Researcher: Which surface of CsgC, a curli assembly protein from Mesorhizobium, does this 75-residue minibinder cover?

Target: MSIKPHFFAALAPVLLSTASEASMSDQVISGEILDNRITACGVSIDDGQMATLRPFIETSANISGIFRVSVTKRSVSGTSMMNQDNAFSAGSLGNVRLVVDRPSKLSIQMIVNDADGRALCRLAAEIDLKPAEVRT

Starting binder: SLLEKLEKALKEFEDKKKNKGEITLVVKMPMKEEDFLQVFKFFKKHGVDVAIYEGDSTPPDTFFLNLSPLQKSSQ

Backbone model:
Amino acid sequence: MSIKPHFFAALAPVLLSTASEASMSDQVISGEILDNRITACGVSIDDGQMATLRPFIETSANISGIFRVSVTKRSVSGTSMMNQDNAFSAGSLGNVRLVVDRPSKLSIQMIVNDADGRALCRLAAEIDLKPAEVRT
Amino acid sequence: SLLEKLEKALKEFEDKKKNKGEITLVVKMPMKEEDFLQVFKFFKKHGVDVAIYEGDSTPPDTFFLNLSPLQKSSQ
């Protein structure tokens, strides 16, 4: 119990849409919405030398639950796999980030369930991460 | 220091190399993008692939390193 601060209030919903991802490296992989309380869900990918993946849902409802993310990374260096389960509350998946190197090919699977076990969002996608932008 | 933590993580991974898959190790220290790059370069040179998961802490100082052996790396 003390290991899992399952209730430290998700930060304010910063989420409003940073509307402006001028960067080509900023992309959003949309998930399948499985519940009408969810207006959007998926994984966003930030620009940078490393790829930073941020799972998200968008909702006005005060939903709590658990989300699970599985990422298989394939690169010239080899293959690795990561699985994470995280609690969430207040309609936000929080500031969870997954950092992977570039270039690589990712197979991402995510499922988001509310506290009653209802599926809210599901994602299965394959993504080619390009080499980091060169800044000579 | 980051290097000391990475060397410890590598040793733990090598000691458990006969396990059937990835090993997740916890690193507690603040890290920024330059540090992530160093982590990836370090493990790659030792034939170990890594993915980093950052927990939802404030400030972010808890990172999970998913380490796995490289399947077909020639290094």
């Amino acid at each position: 119990m003390s290991i899992k601060p399952h209730f430290f209030a998700a930060l304010a919903p910063v989420l409003l849409s940073t509307a402006s991802e001028a960067s080509m490296s900023d992309q959003v992989i949309s998930g399948e919405i499985l519940d009408n309380r969810i207006t959007a869900c998926g994984v966003s990918i930030d620009d940078g030398q490393m790829a930073t993946l941020r799972p998200f849902i968008e909702t006005s409802a005060n939903i709590s639950g658990i989300f699970r993310v599985s990422v298989t990374k394939r690169s010239v260096s080899g293959t690795s796999m990561m699985n994470q389960d995280n609690a969430f509350s207040a309609g936000s998946l929080g500031n969870v980030r997954l950092v992977v190197d570039r270039p690589s090919k990712l197979s991402i699977q995510m499922i988001v369930n509310d506290a009653d076990g209802r599926a809210l969002c599901r994602l299965a996608a394959e993504i080619d991460l390009k080499p980091a932008e060169v800044r000579t | 220091s980051l290097l000391e933590k990475l060397e410890k993580a590598l040793k733990e991974f090598e000691d458990k190399k006969k396990n059937k898959g990835e090993i997740t190790l916890v690193v507690k220290m603040p890290m920024k993008e330059e540090d992530f790059l160093q982590v990836f370069k370090f493990f790659k040179k030792h034939g170990v692939d890594v993915a980093i998961y950052e927990g939802d802490s404030t400030p972010p100082d808890t990172f999970f390193l998913n380490l796995s052996p490289l399947q077909k790396s020639s290094q």

Modeller: It covers several strands and nearby loops. The binder's second strand pairs with the target backbone at Arg97 and Val99, while its second helix rests on target Met50 and Val99. All structures and binding effects here are computed, not measured.

Researcher: Do S68T and Q71E together increase binding, decrease it or leave it unchanged?

Modeller: They increase predicted binding, making this the working design. On the binder's third strand, Ser68 hydrogen-bonds to the backbone of target Thr79, whereas Thr68 packs against target Ser80, perhaps helped by its extra methyl. Loop position 71 only grazes the target either way. Neither swap can take sole credit.

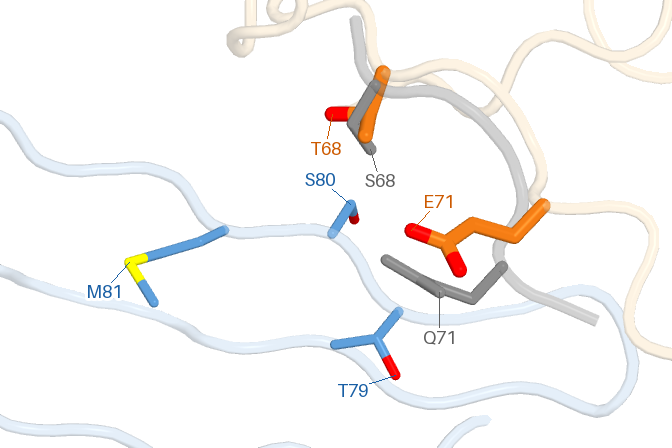
S68T and Q71E near target Thr79, Ser80 and Met81, with old side chains gray, new ones orange and target residues blue. Only one of the repeated predictions is pictured each time, with dashes for its possible hydrogen bonds; some don't hold up in repeat predictions, and the text doesn't count them.

Researcher: Are E22D and F36M likely to reinforce the interaction?

Modeller: No, it is predicted to stay about the same, so neither is kept. In the binder's helix, Met36 rests more fully on target Met50 than Phe36 does, but binder Glu54 stops packing against target Arg97, possibly offsetting that. Loop position 22 remains peripheral.

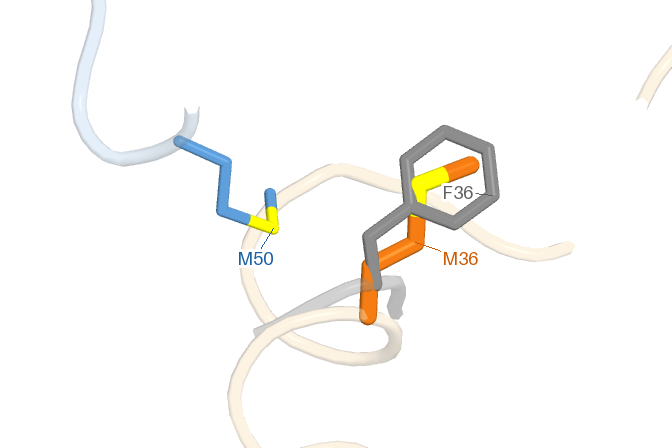
F36M beside target Met50.

Researcher: Are I52F and Y53K bad news for binding?

Modeller: Yes, predicted binding suffers badly, and no reliable placement emerges. Both lie in the binder's second strand. Ile52 pairs backbones with target Val99, while Tyr53 covers target Met82, Gln84, Val96 and Leu98 and hydrogen-bonds to Asn86. Lysine seems a poor substitute for a ring on that largely nonpolar patch, though Phe52 may contribute.

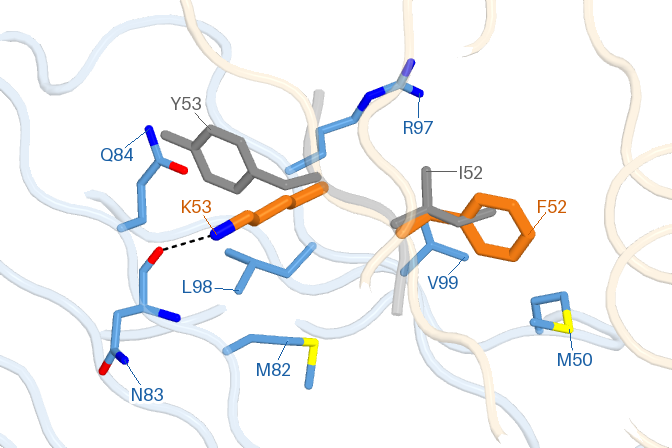
I52F and Y53K near target Met82, Gln84, Leu98 and Val99.

Researcher: How would you classify E22D with D49A?

Modeller: As a large predicted decrease, with no dependable binding pose. Asp49, on the binder's second strand, forms a salt bridge with target Lys73 and a hydrogen bond with Ser80. Alanine can make neither, which makes it a likelier cause than the swap at peripheral position 22.

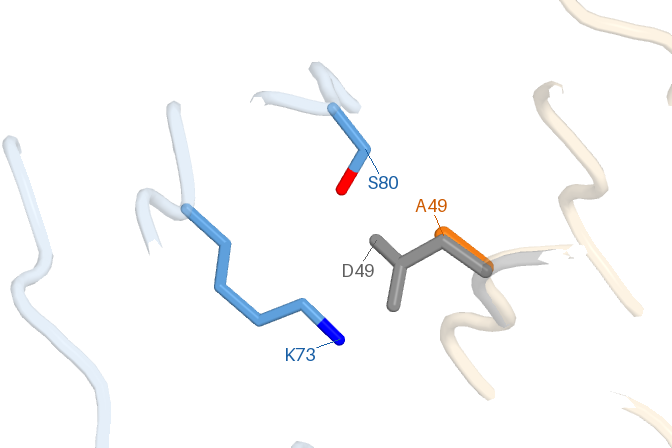
D49A laid onto the earlier design's pose, beside target Lys73 and Ser80.

Researcher: Might E22W with D49S strengthen the interaction?

Modeller: No, it is predicted to be severely undermined, again with no trustworthy pose. Serine can hydrogen-bond but has no charge to offer target Lys73. The bulky tryptophan in the binder's loop could also matter.

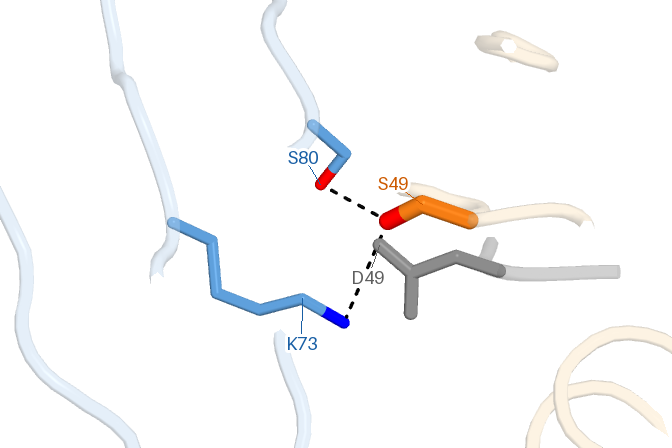
D49S beside target Lys73 and Ser80.

Researcher: Does S73K hurt?

Modeller: No, it is neutral in the predictions and isn't kept. This binder loop position makes no lasting target contact as serine or lysine, so the added charge has no evident partner.

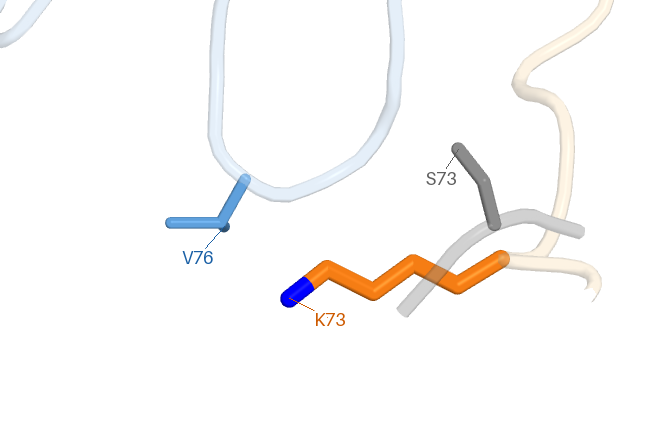
S73K with target Val76.

Researcher: Which way does D49R move binding?

Modeller: Sharply down in the predictions, leaving no credible pose. Binder Asp49 lies near the like-charged target Asp101, which might seem to invite arginine. But the swap also replaces the salt bridge to target Lys73 with likely repulsion. With the alanine and serine designs, this lone swap suggests the position needs its negative charge.

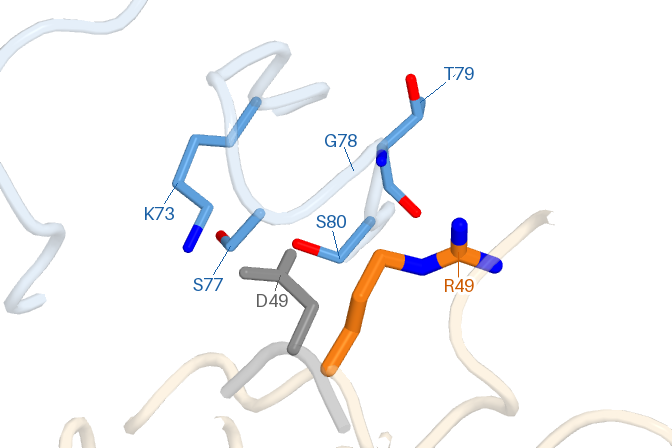
D49R near target Lys73, Thr79 and Ser80.

Researcher: Is Y53S likely to reinforce binding?

Modeller: No, predicted binding is heavily undermined, and the binder's placement becomes uncertain. Serine keeps a hydroxyl but is presumably too short to cover target Met82, Gln84, Val96 and Leu98 or reach Asn86. Losing the tyrosine is enough even with binder Ile52 intact.

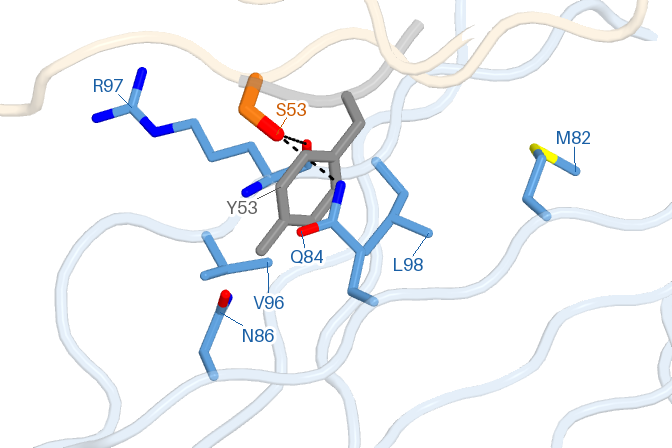
Y53S facing target Met82, Gln84, Asn86, Val96 and Leu98.

Researcher: Is A51M bad news?

Modeller: No, good news: predicted binding rises, and this becomes the working design. Ala51, in the binder's second strand, hardly reaches the target. Methionine settles against target Met81, Met82 and Val100, probably filling nonpolar space that alanine leaves empty.

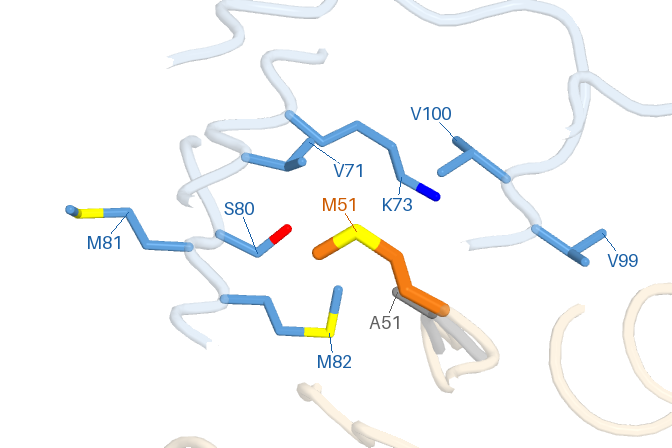
A51M among target Met81, Met82 and Val100.

Researcher: What is the effect of I52R with G55K?

Modeller: Predicted binding decreases, so both are dropped. Binder Arg52 retains the backbone pairing with target Val99 but brings positive charge near target Arg97, a plausible penalty. Lys55, in the following loop, only brushes the target. Binder Tyr53 also loses its contacts with target Asn86 and Val96, though binder Asn66 gains a hydrogen bond to the target's Met81 backbone.

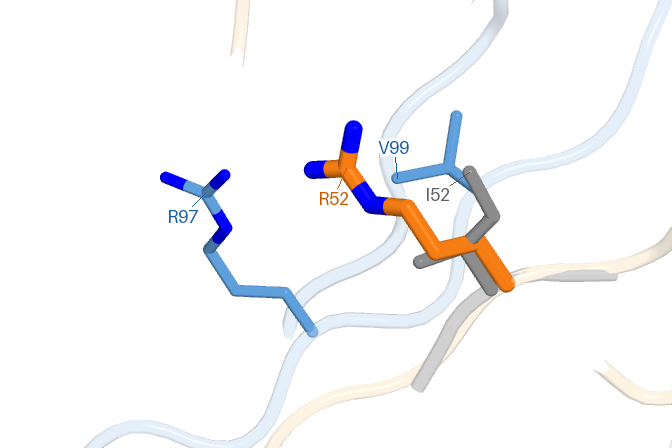
I52R beside target Arg97 and Val99.

Researcher: Should L37T with M51W reinforce the interaction?

Modeller: No, it is predicted to be far weaker. Binder Trp51 actually touches more than methionine does, adding target Val71, Lys73 and Leu98 and a hydrogen bond to Ser80. Meanwhile, helix residue Thr37 gives up most of leucine's contact with target Met50. That loss or crowding by the large ring could be responsible, but the contacts don't settle it.

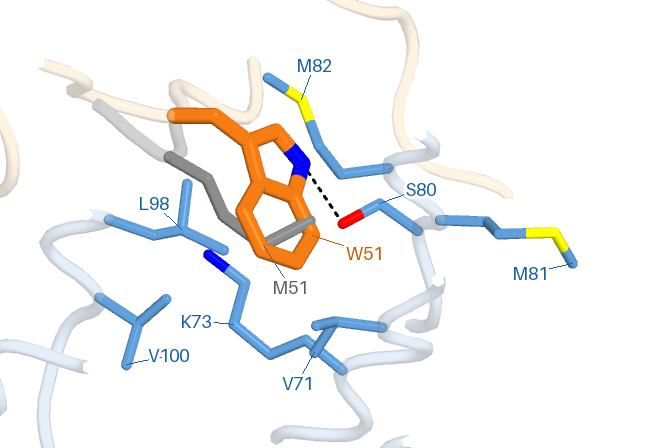
M51W among target Val71, Lys73, Ser80, Met82 and Val100.

Researcher: Does binding suffer with L70S?

Modeller: No, the prediction is neutral, and leucine stays. Both residues merely skim target Ser77 from a binder loop, so there seems little to lose.

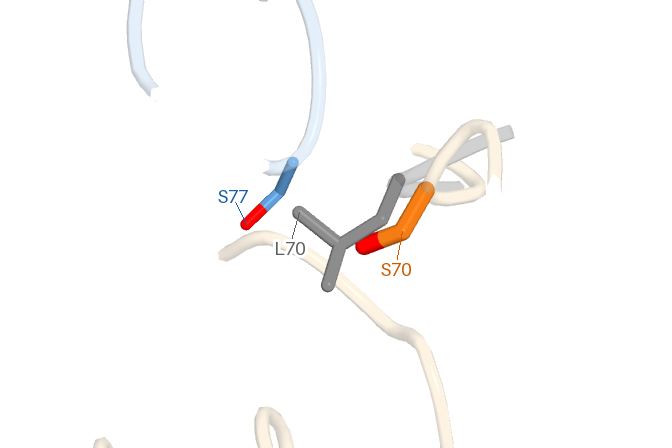
L70S beside target Ser77.

Researcher: With M51F and Y53H, is binding up, down or unchanged?

Modeller: Far down, as modelled. Binder Phe51 keeps methionine's partners and adds target Val71 and Lys73. His53 rests on target Leu98 but lacks tyrosine's contacts with Gln84, Val96 and Asn86. Losing tyrosine fits the earlier designs, although a rigid ring at 51 may also be unsuitable.

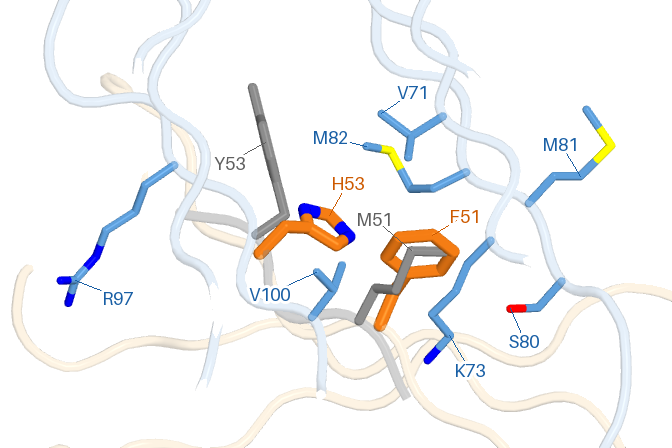
M51F and Y53H near target Val71, Lys73, Met82 and Val100.

Researcher: Is E22D alone likely to strengthen binding?

Modeller: No, predicted binding is left much as is, and the swap isn't kept. The shorter loop residue gains a hydrogen bond to the backbone of target Met81, apparently worth little. This supports D49A as the cause of the loss when those two were paired.

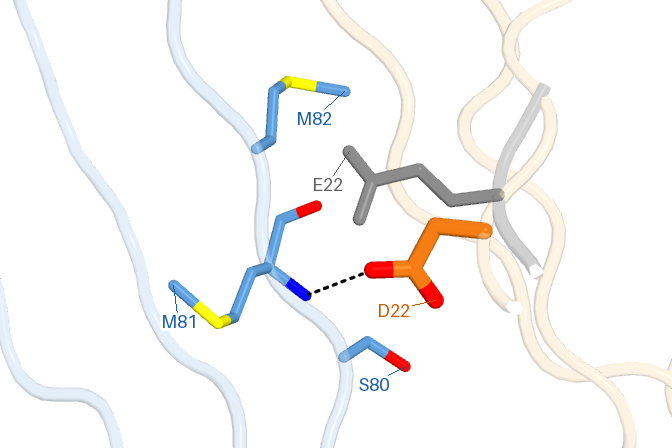
E22D near target Ser80, Met81 and Met82.

Researcher: Are M29V and G55N bad news?

Modeller: No, predicted binding improves, giving a new working design. Binder Gly55 scarcely meets the target, whereas asparagine's amide hydrogen-bonds to target Asn86. Position 29, on the binder's first strand, has no stable target contact before or after. Binder Glu33 also gains a salt bridge with target Arg97. The new bonds may explain the gain, but an indirect effect of Val29 remains possible.

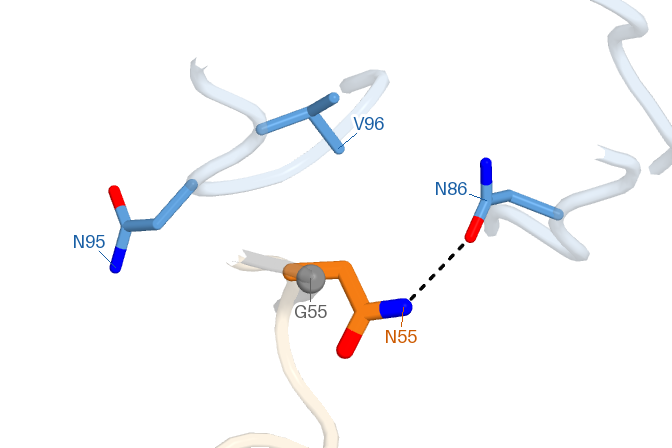
G55N near target Asn86, Asn95 and Val96.

Researcher: How do you classify F40Y with L70A?

Modeller: As a predicted decrease, so neither is kept. Tyr40 preserves the helix's contacts with target Met50, Val99, Val100 and Asp101 and adds a hydrogen bond to the Val99 backbone. However, binder Leu37 loses contact with target Met50, while Ala70 still meets target Ser77. The hydroxyl may disturb the helix's fit, though the swaps aren't separated.

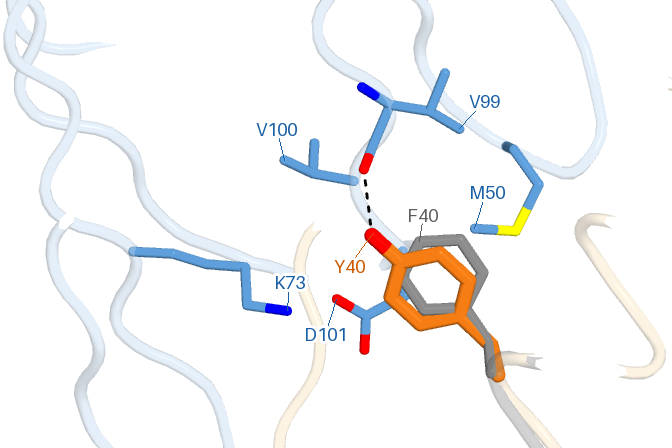
F40Y among target Met50, Val99, Val100 and Asp101.

Researcher: Is M31I likely to reinforce the interaction?

Modeller: No, it is expected to stay about level, so methionine remains. Neither side chain at this binder loop position holds a target contact.

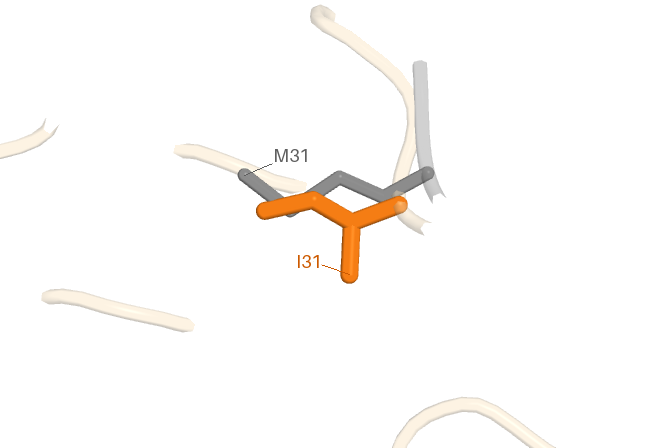
M31I, with no target residue close enough to draw.

Researcher: Which design comes out best overall?

Modeller: The one carrying M29V, A51M, G55N, S68T and Q71E. It is predicted to bind far better than the starting design, with a confidently modelled interface.

Final binder: SLLEKLEKALKEFEDKKKNKGEITLVVKVPMKEEDFLQVFKFFKKHGVDVMIYENDSTPPDTFFLNLTPLEKSSQ

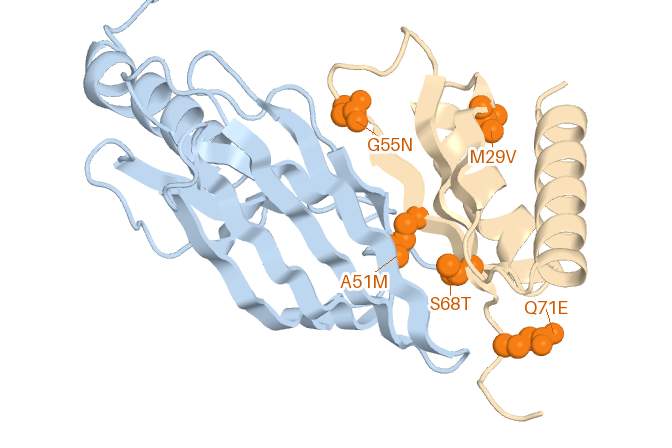
The final complex, with the target pale blue, the binder pale orange and side chains that differ from the start as orange spheres.

Researcher: So what does this target want from a binder?

Modeller: The predictions favor a strand paired with target Arg97 and Val99. Along it, they favor aspartate at binder position 49 for target Lys73 and Ser80, flexible methionine at 51 for Met82 and Val100, and tyrosine at 53 over Met82, Gln84 and Leu98.

Around that strand, the best design has nonpolar Leu37 and Phe40 on target Met50, and acidic Glu33 and Glu54 beside target Arg97. Its Asn55 and Thr68 appear to suit target Asn86 and Ser80, though each arrives with another swap.

The predictions argue against removing Asp49's charge or replacing Tyr53. Less certainly, they disfavor positive charge at 52 and large rings at 51. Extra contacts alone don't ensure better predicted binding, and lone swaps in the outlying loops change little.